The target is a putative toxin-antitoxin system toxin component of the PIN family, from an uncultured Treponema species.

Target sequence: MKIFCVVDTNVIVSALLKRTSIPGKVVQHILAGIVIPVFSKEILSEYKEVLSRKKFSFSSKVIEDVIKMIIKNGIELSGIQTEEKPSDPKDMIFYEVTMDSRQTQDTFLVTGNIKDFPIKPFIVTPKKMMEIIEENKKGKRE

Starting binder sequence: QDDDDDDDDDELFDQMFHLMVLVRMNSENLTEEEREALRAAARTKMEEILEAYAEKSSTELAEKSMEYFEEFLELREEFLESR

The predicted pose of the binder on its target:
Amino acid sequence: MKIFCVVDTNVIVSALLKRTSIPGKVVQHILAGIVIPVFSKEILSEYKEVLSRKKFSFSSKVIEDVIKMIIKNGIELSGIQTEEKPSDPKDMIFYEVTMDSRQTQDTFLVTGNIKDFPIKPFIVTPKKMMEIIEENKKGKRE
Amino acid sequence: QDDDDDDDDDELFDQMFHLMVLVRMNSENLTEEEREALRAAARTKMEEILEAYAEKSSTELAEKSMEYFEEFLELREEFLESR
């Protein structure tokens, strides 16, 4: 079963700050092609803006590589309106794209800040996401 | 102060991440033998990267970086074999 993820920007930040962290393992699986990232133009714009912030000191090369990898491996959607949604517009697009993708795909929203979103079983921390990924691998290795 | 140490880690990570992207982009449509040659070349390049940053990074960082890179190579093969 293919696994689709909308990835909160802070998960990417955490991965780039500490590559051996659990967020780093999620990104590693995206790079490998095992996890398919789902995004929108607005999400990509946020990735570029946040990753470029001076306090992180990420090089333009790293930022370019992250964006290229997400586009290469992933699916672009626009999102759909929902009745239940986070109040912060920045979180809203992540939730709306997740709900758009879930119309056809088993899609998760991966975030370190699950409190910022409606309570749903498909809104998961990086730790829970890695557990789901590993369970899926066991189903394929029989 | 932490910013200075993080800059050295970022440079090492930048080089490793770019190499991982190159492996991802160049590993499709290869035979198993060609993929093994690609992995061998990638490991050699990763060792060169680690040597270039040896004075700026700890032995522990270098070891963890190589482990992360090796895990990526394994995951990439796992994906390619399973599709």

All the structures and binding outcomes that follow come from computer models, and none has been measured.

## Methionine 16 and phenylalanine 17

What do p.Met16Arg and p.Phe17Leu do to the starting binder? In its first helix, Met16 rests against target Arg19, and Phe17 against target Asp65 and Val66.

Predicted binding is greatly reduced, so the starting design remains the running best. The mutant cannot be placed reliably on the target. Repulsion between the new arginine and target Arg19 is plausible, though the smaller side chain at 17 may contribute.

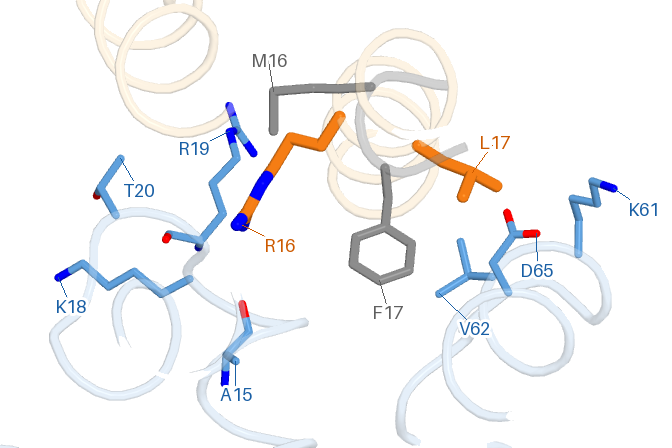
Changes p.Met16Arg and p.Phe17Leu are laid onto the earlier pose near target Arg19 and Asp65, with old side chains gray, new ones orange and target residues blue. These views use one predicted model apiece and draw its polar contacts as dashes; the discussion ignores those that don't recur across predictions.

## Aspartate 14 and arginine 76

How does the binder respond to p.Asp14Thr and p.Arg76Leu? Asp14 hydrogen-bonds to target Ser59 and touches Val62, while Arg76, in the third helix, lies against target Ala32 and hydrogen-bonds to its backbone.

The pair sharply reduces predicted binding and is dropped. No dependable pose emerges. Leucine's side chain cannot donate arginine's hydrogen bond, which may be part of the cost.

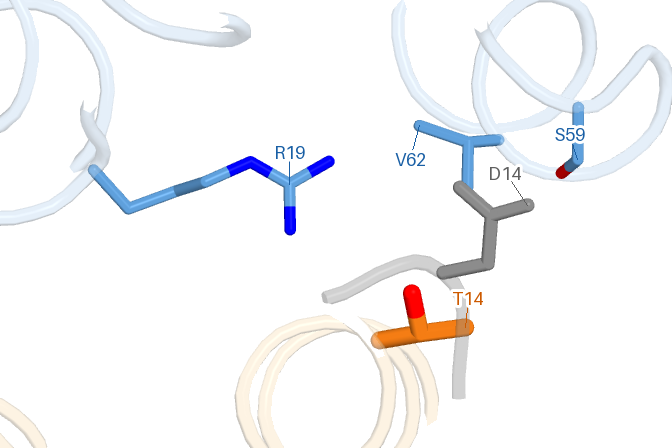
The p.Asp14Thr change is shown with target Arg19, Ser59 and Val62.

## Two rings in the third helix

What follows from p.Tyr68Phe and p.Phe79His? Tyr68 lies across target Arg19, Thr20, Gly24 and Gln28, hydrogen-bonding to the Gly24 backbone. Phe79 covers the target's loop residues Gly33 and Ile34.

Predicted binding is improved, and this mutant becomes the running best. Phe68 gives up the bond to target Gly24 but keeps the packing and its own backbone bond to Gln28, and also reaches target Lys25. His79 stays on the loop and adds a hydrogen bond to the target's Gly33 backbone. Either gain might offset two losses elsewhere: binder Asp14's bond to target Ser59 and binder Glu78's salt bridge to target Lys137.

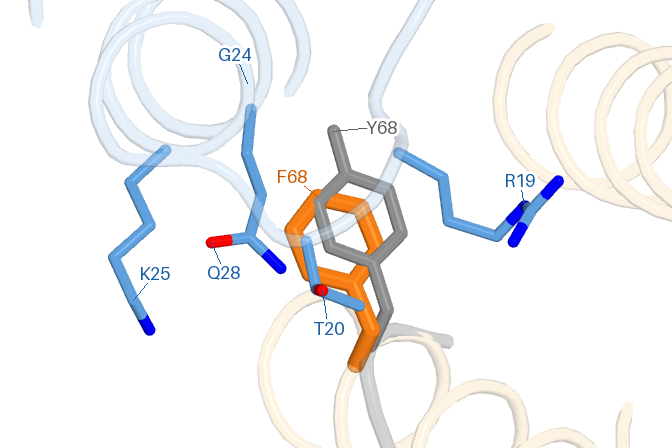
Target Arg19, Thr20, Gly24, Lys25 and Gln28 surround p.Tyr68Phe.

## Phenylalanine 17 and lysine 64

What if p.Phe17Leu comes with p.Lys64Glu? Phe17 sits against target Asp65 and Val66, whereas Lys64, in the third helix, only grazes target Thr20.

This mutant has much reduced predicted binding and is set aside. Its position on the target is uncertain, so no contacts are available to explain the drop.

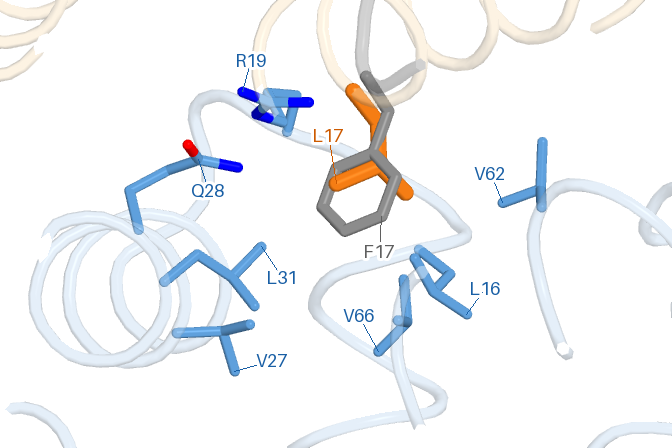
The p.Phe17Leu change appears among target Leu16, Leu31, Val62 and Val66.

## Positions 68 and 75

How do p.Phe68Tyr and p.Leu75Met fare together? Phe68 spans the target patch around Gly24, and Leu75, further along the same helix, touches target Gln28, His29 and Ile34.

Predicted binding is strongly reduced, and neither change is kept. Tyr68 regains its bond to the target's Gly24 backbone but now packs only against Gln28, which binder Phe72 stops touching. Met75 keeps leucine's partners. Lost packing seems to outweigh the hydrogen bond, although tyrosine packed broadly in the starting design and may not be solely responsible.

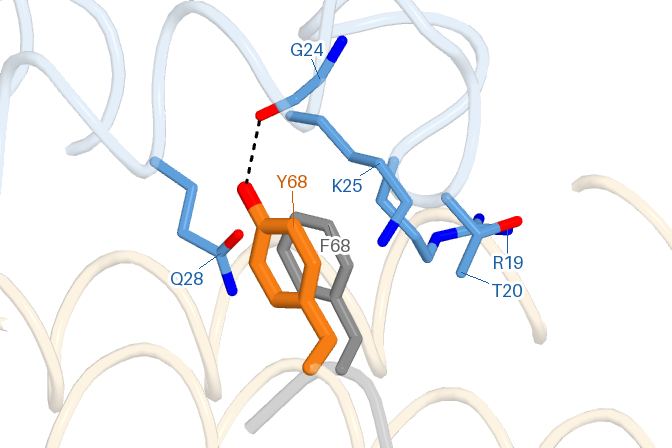
The p.Phe68Tyr change is drawn beside target Gly24, Lys25 and Gln28.

## Positions 25 and 68

What happens with two short polar side chains, p.Met25Asp and p.Phe68Asn? Met25, in the first helix, lies along target Lys68 and Lys72. Binder Phe68 covers target Arg19, Thr20, Gly24, Lys25 and Gln28.

The running best stands, as predicted binding is greatly reduced. Asp25 forms a salt bridge with target Lys72, but Asn68 retains only the backbone bond to target Gln28. Binder Phe17 also replaces Val21 against target Leu31. Asparagine is probably too small and polar to stand in for the ring.

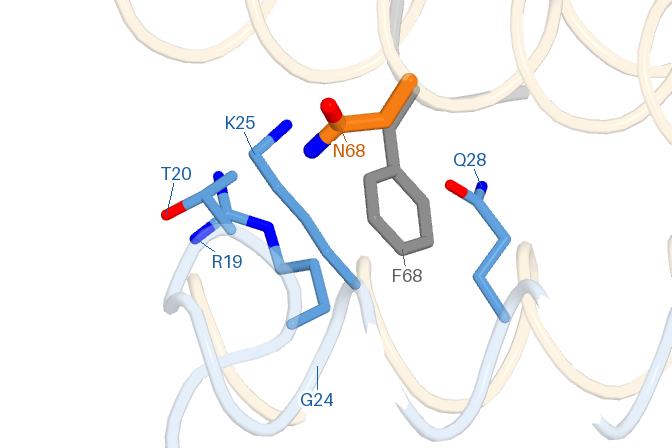
Target Arg19, Gly24 and Gln28 frame p.Phe68Asn.

## Methionine 16 and arginine 24

Where do p.Met16Phe and p.Arg24Glu lead? Met16 now just brushes target Arg19. Arg24, also in the first helix, leans on target Leu31 and hydrogen-bonds to its backbone and to target Asn73.

They lead to severely reduced predicted binding and are discarded. The model settles on no clear pose. Possible causes include crowding by the new ring and a negative charge facing the target's backbone oxygen.

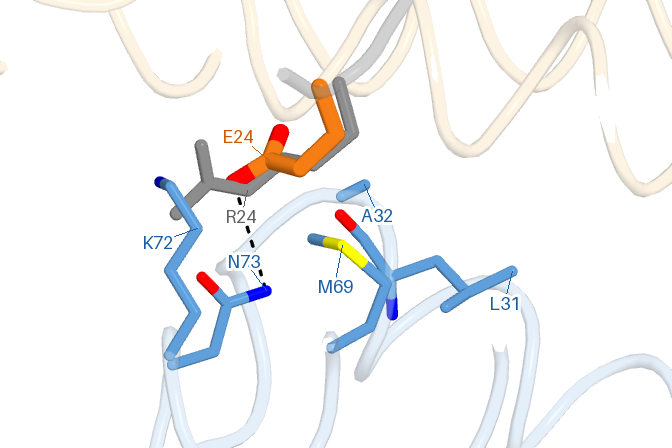
The p.Arg24Glu change is shown near target Leu31, Lys72 and Asn73.

## Positions 17, 20 and 75

What is the effect of combining p.Phe17Tyr, p.Met20Leu and p.Leu75Lys? Phe17 contacts target Asp65 and Val66, Met20 meets target Leu31, and Leu75 rests on target Gln28, His29 and Ile34.

Predicted binding is reduced, so the running best holds. The binder shifts, with Tyr17 touching target Arg19 and Leu31 and hydrogen-bonding to Gln28. Leu20 still meets target Leu31, but binder Val21 and Arg24 no longer pack there. Lys75 keeps only target Ile34 and approaches target Lys140. That repulsion and the lost packing may outweigh gains such as a salt bridge from binder Asp6 to target Lys18.

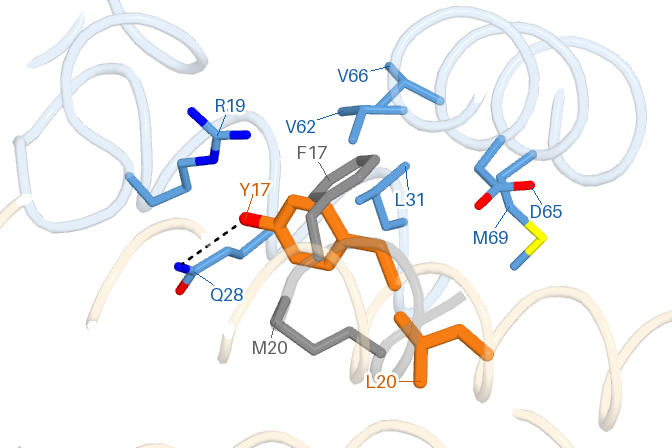
Changes p.Phe17Tyr and p.Met20Leu appear with target Arg19, Gln28, Leu31 and Val66.

## Two rings in the first helix

What comes of p.Phe13Leu and p.Phe17Lys? Phe13 lies against target Arg19, and Phe17, a turn away, against target Asp65 and Val66.

The mutant is rejected with far lower predicted binding and no trustworthy pose. Lysine may be costly to bury near target Val66, but its effect cannot be separated from the change at 13.

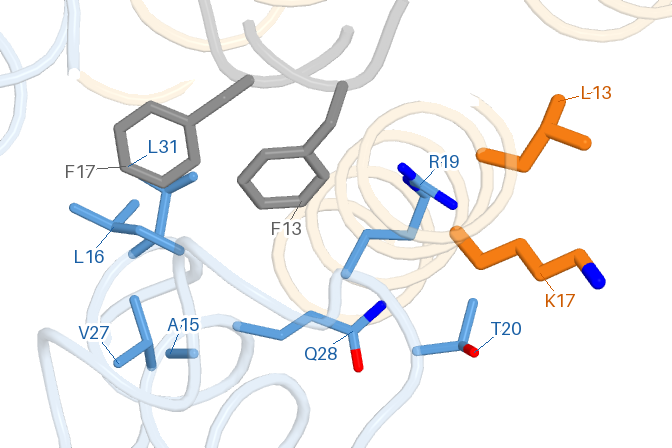
Changes p.Phe13Leu and p.Phe17Lys are overlaid on the earlier pose beside target Leu16, Arg19 and Leu31.

## Along the third helix

How does this helix take p.Glu71Arg, p.Phe72Pro and p.Glu78Leu? Glu71 forms a salt bridge with target Lys25, Phe72 nestles against target Gln28, Leu31 and Ala32, and Glu78 has no consistent partner.

Predicted binding is greatly reduced, and all three are dropped. Without a reliable pose, the reasons are guesses from chemistry: proline removes the ring and tends to break helices, while arginine would repel target Lys25.

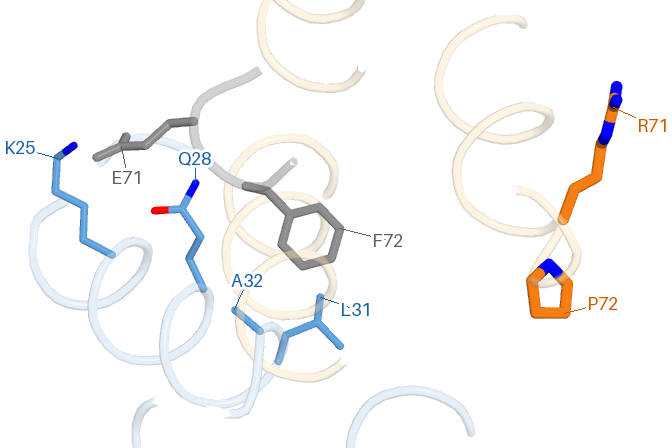
Changes p.Glu71Arg and p.Phe72Pro are laid onto the earlier pose by target Lys25, Gln28, Leu31 and Ala32.

## Phenylalanine 17 and methionine 20

What about p.Phe17Asp with p.Met20Trp? Phe17 touches target Asp65 and Val66, and Met20 sits on target Leu31.

The reduction in predicted binding is large, and the running best stays. No convincing complex forms in the model. Aspartate would put a negative charge near target Asp65, and tryptophan may be too bulky for methionine's space.

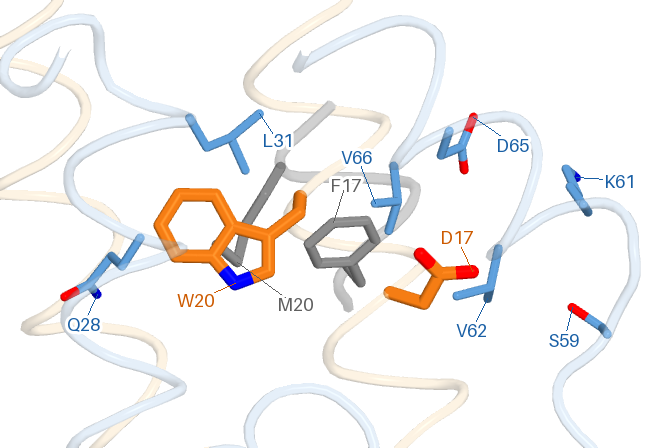
Changes p.Phe17Asp and p.Met20Trp are superimposed on the earlier pose near target Leu31, Asp65 and Val66.

## Phenylalanine 13 and methionine 20

What does added polarity do, through p.Phe13Tyr and p.Met20Asn? The existing side chains rest on target Arg19 and Leu31, respectively.

It markedly reduces predicted binding, and neither change survives. The pose is unresolved. Asparagine could be a poor neighbor for the target's oily Leu31, and it favors helices less than methionine does, though tyrosine may share the blame.

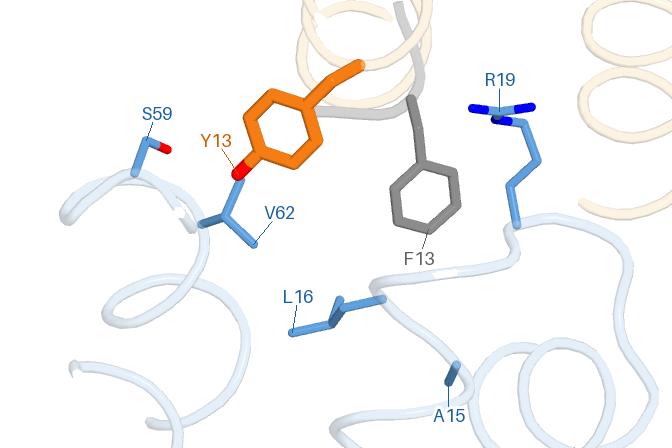
The p.Phe13Tyr change is placed on the earlier pose beside target Leu16, Arg19 and Val62.

## Positions 13, 75 and 79

How do p.Phe13Lys, p.Leu75Val and p.His79Phe compare with the running best? Phe13 touches target Arg19, and Leu75 touches target Gln28, His29 and Ile34. His79 covers target Gly33 and Ile34, bonding to the Gly33 backbone.

Predicted binding is heavily reduced, so the mutant is dropped. Lys13 still meets target Arg19 and adds a backbone hydrogen bond to it. Val75 trades target Gln28 for Ala32, and Phe79 keeps the loop packing without the hydrogen bond. That missing bond and valine's shorter reach are plausible costs.

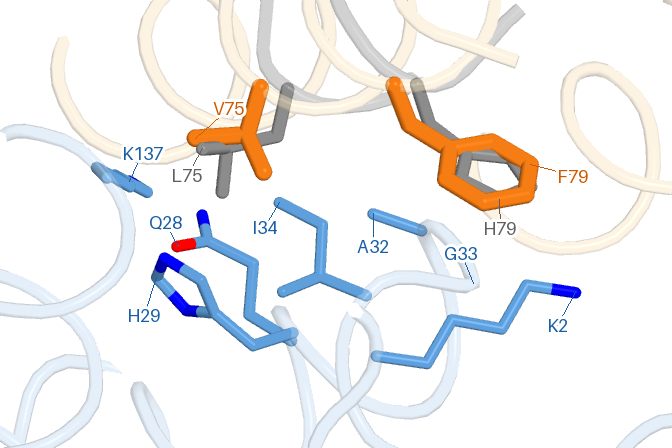
Changes p.Leu75Val and p.His79Phe face target Gln28, His29, Ala32, Gly33 and Ile34.

## Positions 13, 64 and 78

What results from p.Phe13Gly, p.Lys64Glu and p.Glu78Met? Phe13 rests on target Arg19, Lys64 skims target Thr20, and Glu78 makes no lasting contact.

Together they improve predicted binding, and all three enter the running best. Gly13 hardly reaches target Arg19, and Glu64 only brushes target Lys18 and Thr20, while Met78 settles against target Lys137. Methionine may suit the hydrocarbon stem of that lysine, though no single change can be credited. The ring at 13 is evidently dispensable in this combination.

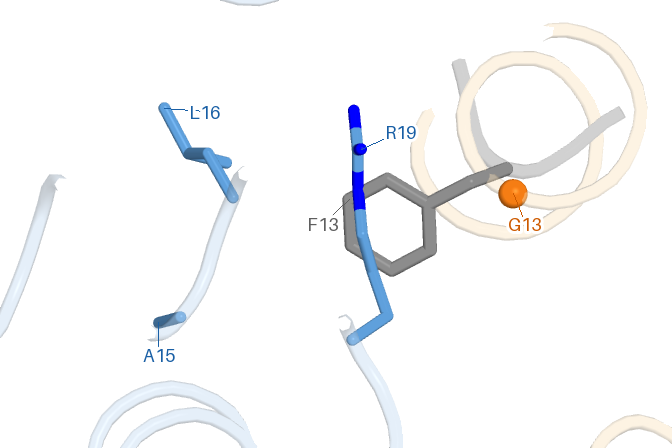
The p.Phe13Gly change is shown with target Ala15, Leu16 and Arg19.

## Neighbors 24 and 25

What do p.Arg24Ala and p.Met25Glu bring? Arg24 contacts target Leu31 and hydrogen-bonds to Asn73, while Met25 lies along target Lys68 and Lys72.

Predicted binding is improved, making this mutant the running best. Ala24 lightly touches target Leu31 and Met69, and Glu25 forms a salt bridge with target Lys68. Binder Val21 gains target Met69 and binder Met78 gains target Ile34, while binder Phe17 and Met20 lose target Val66 and Leu31, respectively. Removing a positive charge and adding a negative one probably suits the nearby target lysines.

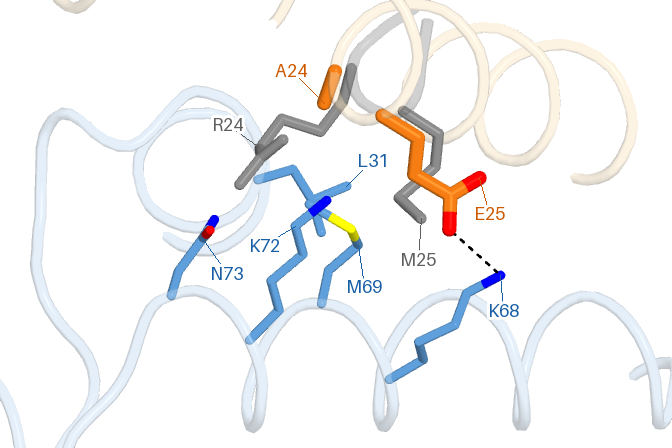
Changes p.Arg24Ala and p.Met25Glu sit opposite target Leu31, Lys68, Met69 and Lys72.

## Positions 6, 10 and 17

How does the binder handle p.Asp6Ala, p.Asp10Glu and p.Phe17Leu? Asp6, in a loop, has no regular partner, and Asp10, in the first helix, grazes target Leu17. Binder Phe17 now lies against target Leu16, Arg19 and Leu31.

With predicted binding sharply reduced, the changes are discarded. The mutant has no well-defined pose. Losing the ring is a natural suspect because the aspartates touch so little, but they could matter indirectly.

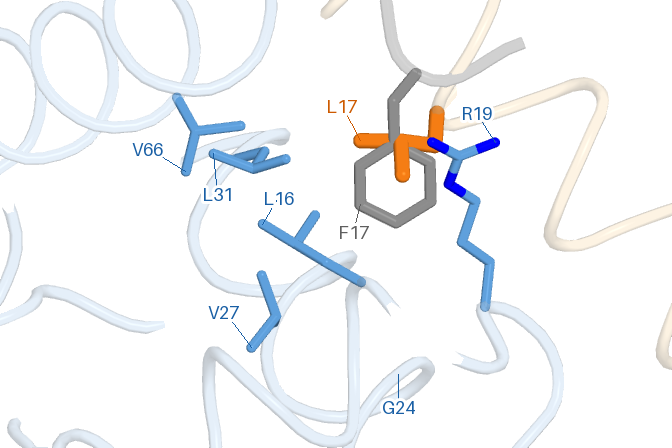
Target Leu16, Arg19, Leu31 and Val66 surround p.Phe17Leu.

## Phenylalanine 17 and leucine 61

What if p.Phe17Leu is paired with p.Leu61Asp? Phe17 contacts target Leu16, Arg19 and Leu31, while Leu61, in the third helix, has no stable hold on the target.

Predicted binding is essentially unchanged, and the running best is retained. Leu17 finds target Val66, Asp61 just reaches target Lys18, and binder Val21 loses target Leu31. Leucine can therefore serve at 17 in some settings, although the contacts do not explain why this mutant differs so much from the others carrying it.

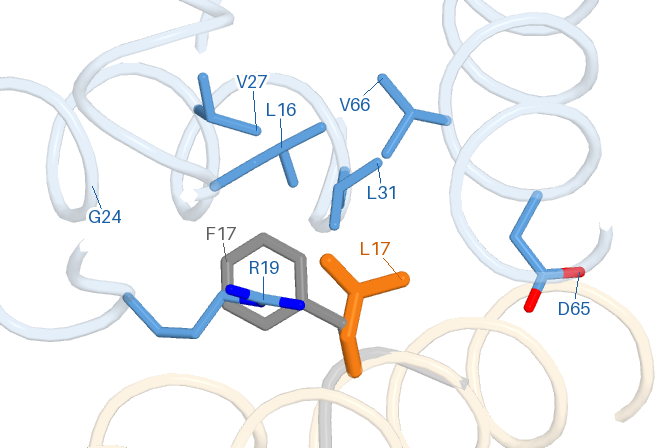
The p.Phe17Leu change is drawn with target Leu16, Leu31, Asp65 and Val66.

## Glutamate 25 and phenylalanine 72

What do p.Glu25Ile and p.Phe72Leu do? Glu25 pairs with target Lys68, and Phe72 covers target Gln28, Leu31 and Ala32.

Predicted binding is greatly reduced, and neither is adopted. The model cannot position the mutant with confidence. Isoleucine cannot form the salt bridge and leucine offers less surface than the ring, so either could contribute.

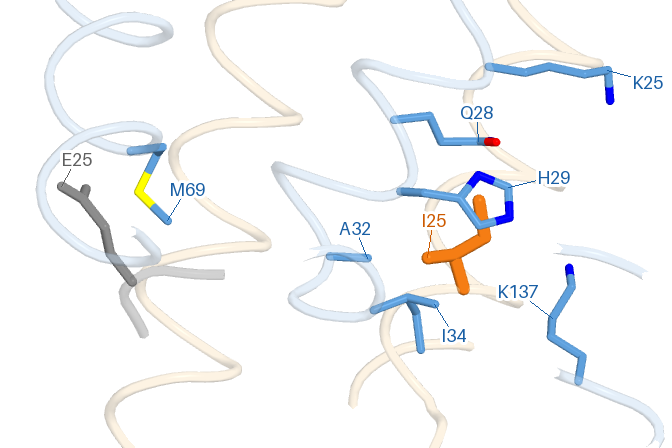
The p.Glu25Ile change is laid onto the earlier pose, with target Gln28, Ala32 and Met69 among the residues drawn.

## What the predictions favor

The overall best design carries p.Phe13Gly, p.Arg24Ala, p.Met25Glu, p.Lys64Glu, p.Tyr68Phe, p.Glu78Met and p.Phe79His. Its predicted binding is greatly improved over the start, and its interface is modelled with confidence.

Final binder sequence: QDDDDDDDDDELGDQMFHLMVLVAENSENLTEEEREALRAAARTKMEEILEAYAEKSSTELAEESMEFFEEFLELREMHLESR

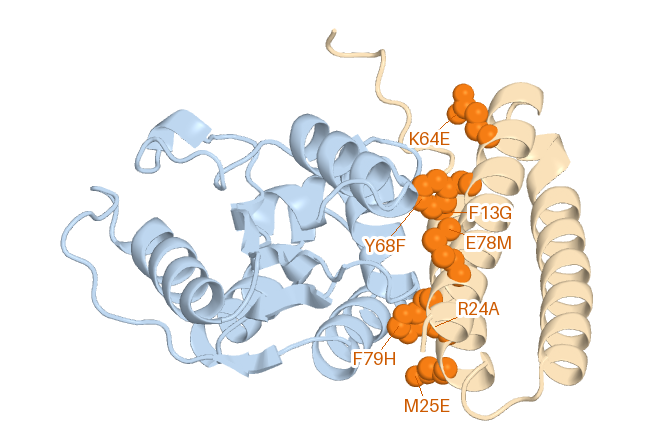
The whole final complex shows the target in pale blue and the binder in pale orange, with side chains that differ from the start as orange spheres.

Because changes always came in groups, preferences at single positions are inferences. In the binder's third helix, the predictions favor a hydrophobic stripe: Phe68 over target Gly24 and its neighbors, Phe72 on target Gln28, Leu31 and Ala32, and Leu75 and Met78 against target Ile34 and Lys137. Polar partners flank it, with Glu71 pairing with target Lys25, and Arg76 and His79 bonding to the target backbone at Ala32 and Gly33.

In the first helix, they favor nonpolar side chains at 16, 17, 20 and 21, facing target Leu16, Arg19, Gln28, Leu31 and Met69. Phenylalanine is the more dependable choice at 17, with leucine tolerated in one combination. Around this core, Asp14 pairs with target Arg19, His18 bonds to target Asp65, and Glu25 and the loop residue Glu28 meet target Lys68 and Lys72. Positions 13 and 24 can be small.

The predictions disfavor mutants that put a charge at 17, asparagine at 20 or 68, proline or leucine at 72, or methionine or valine at 75. They also disfavor those with positive side chains at 16, 71 or 75, close to the target's own arginine and lysines.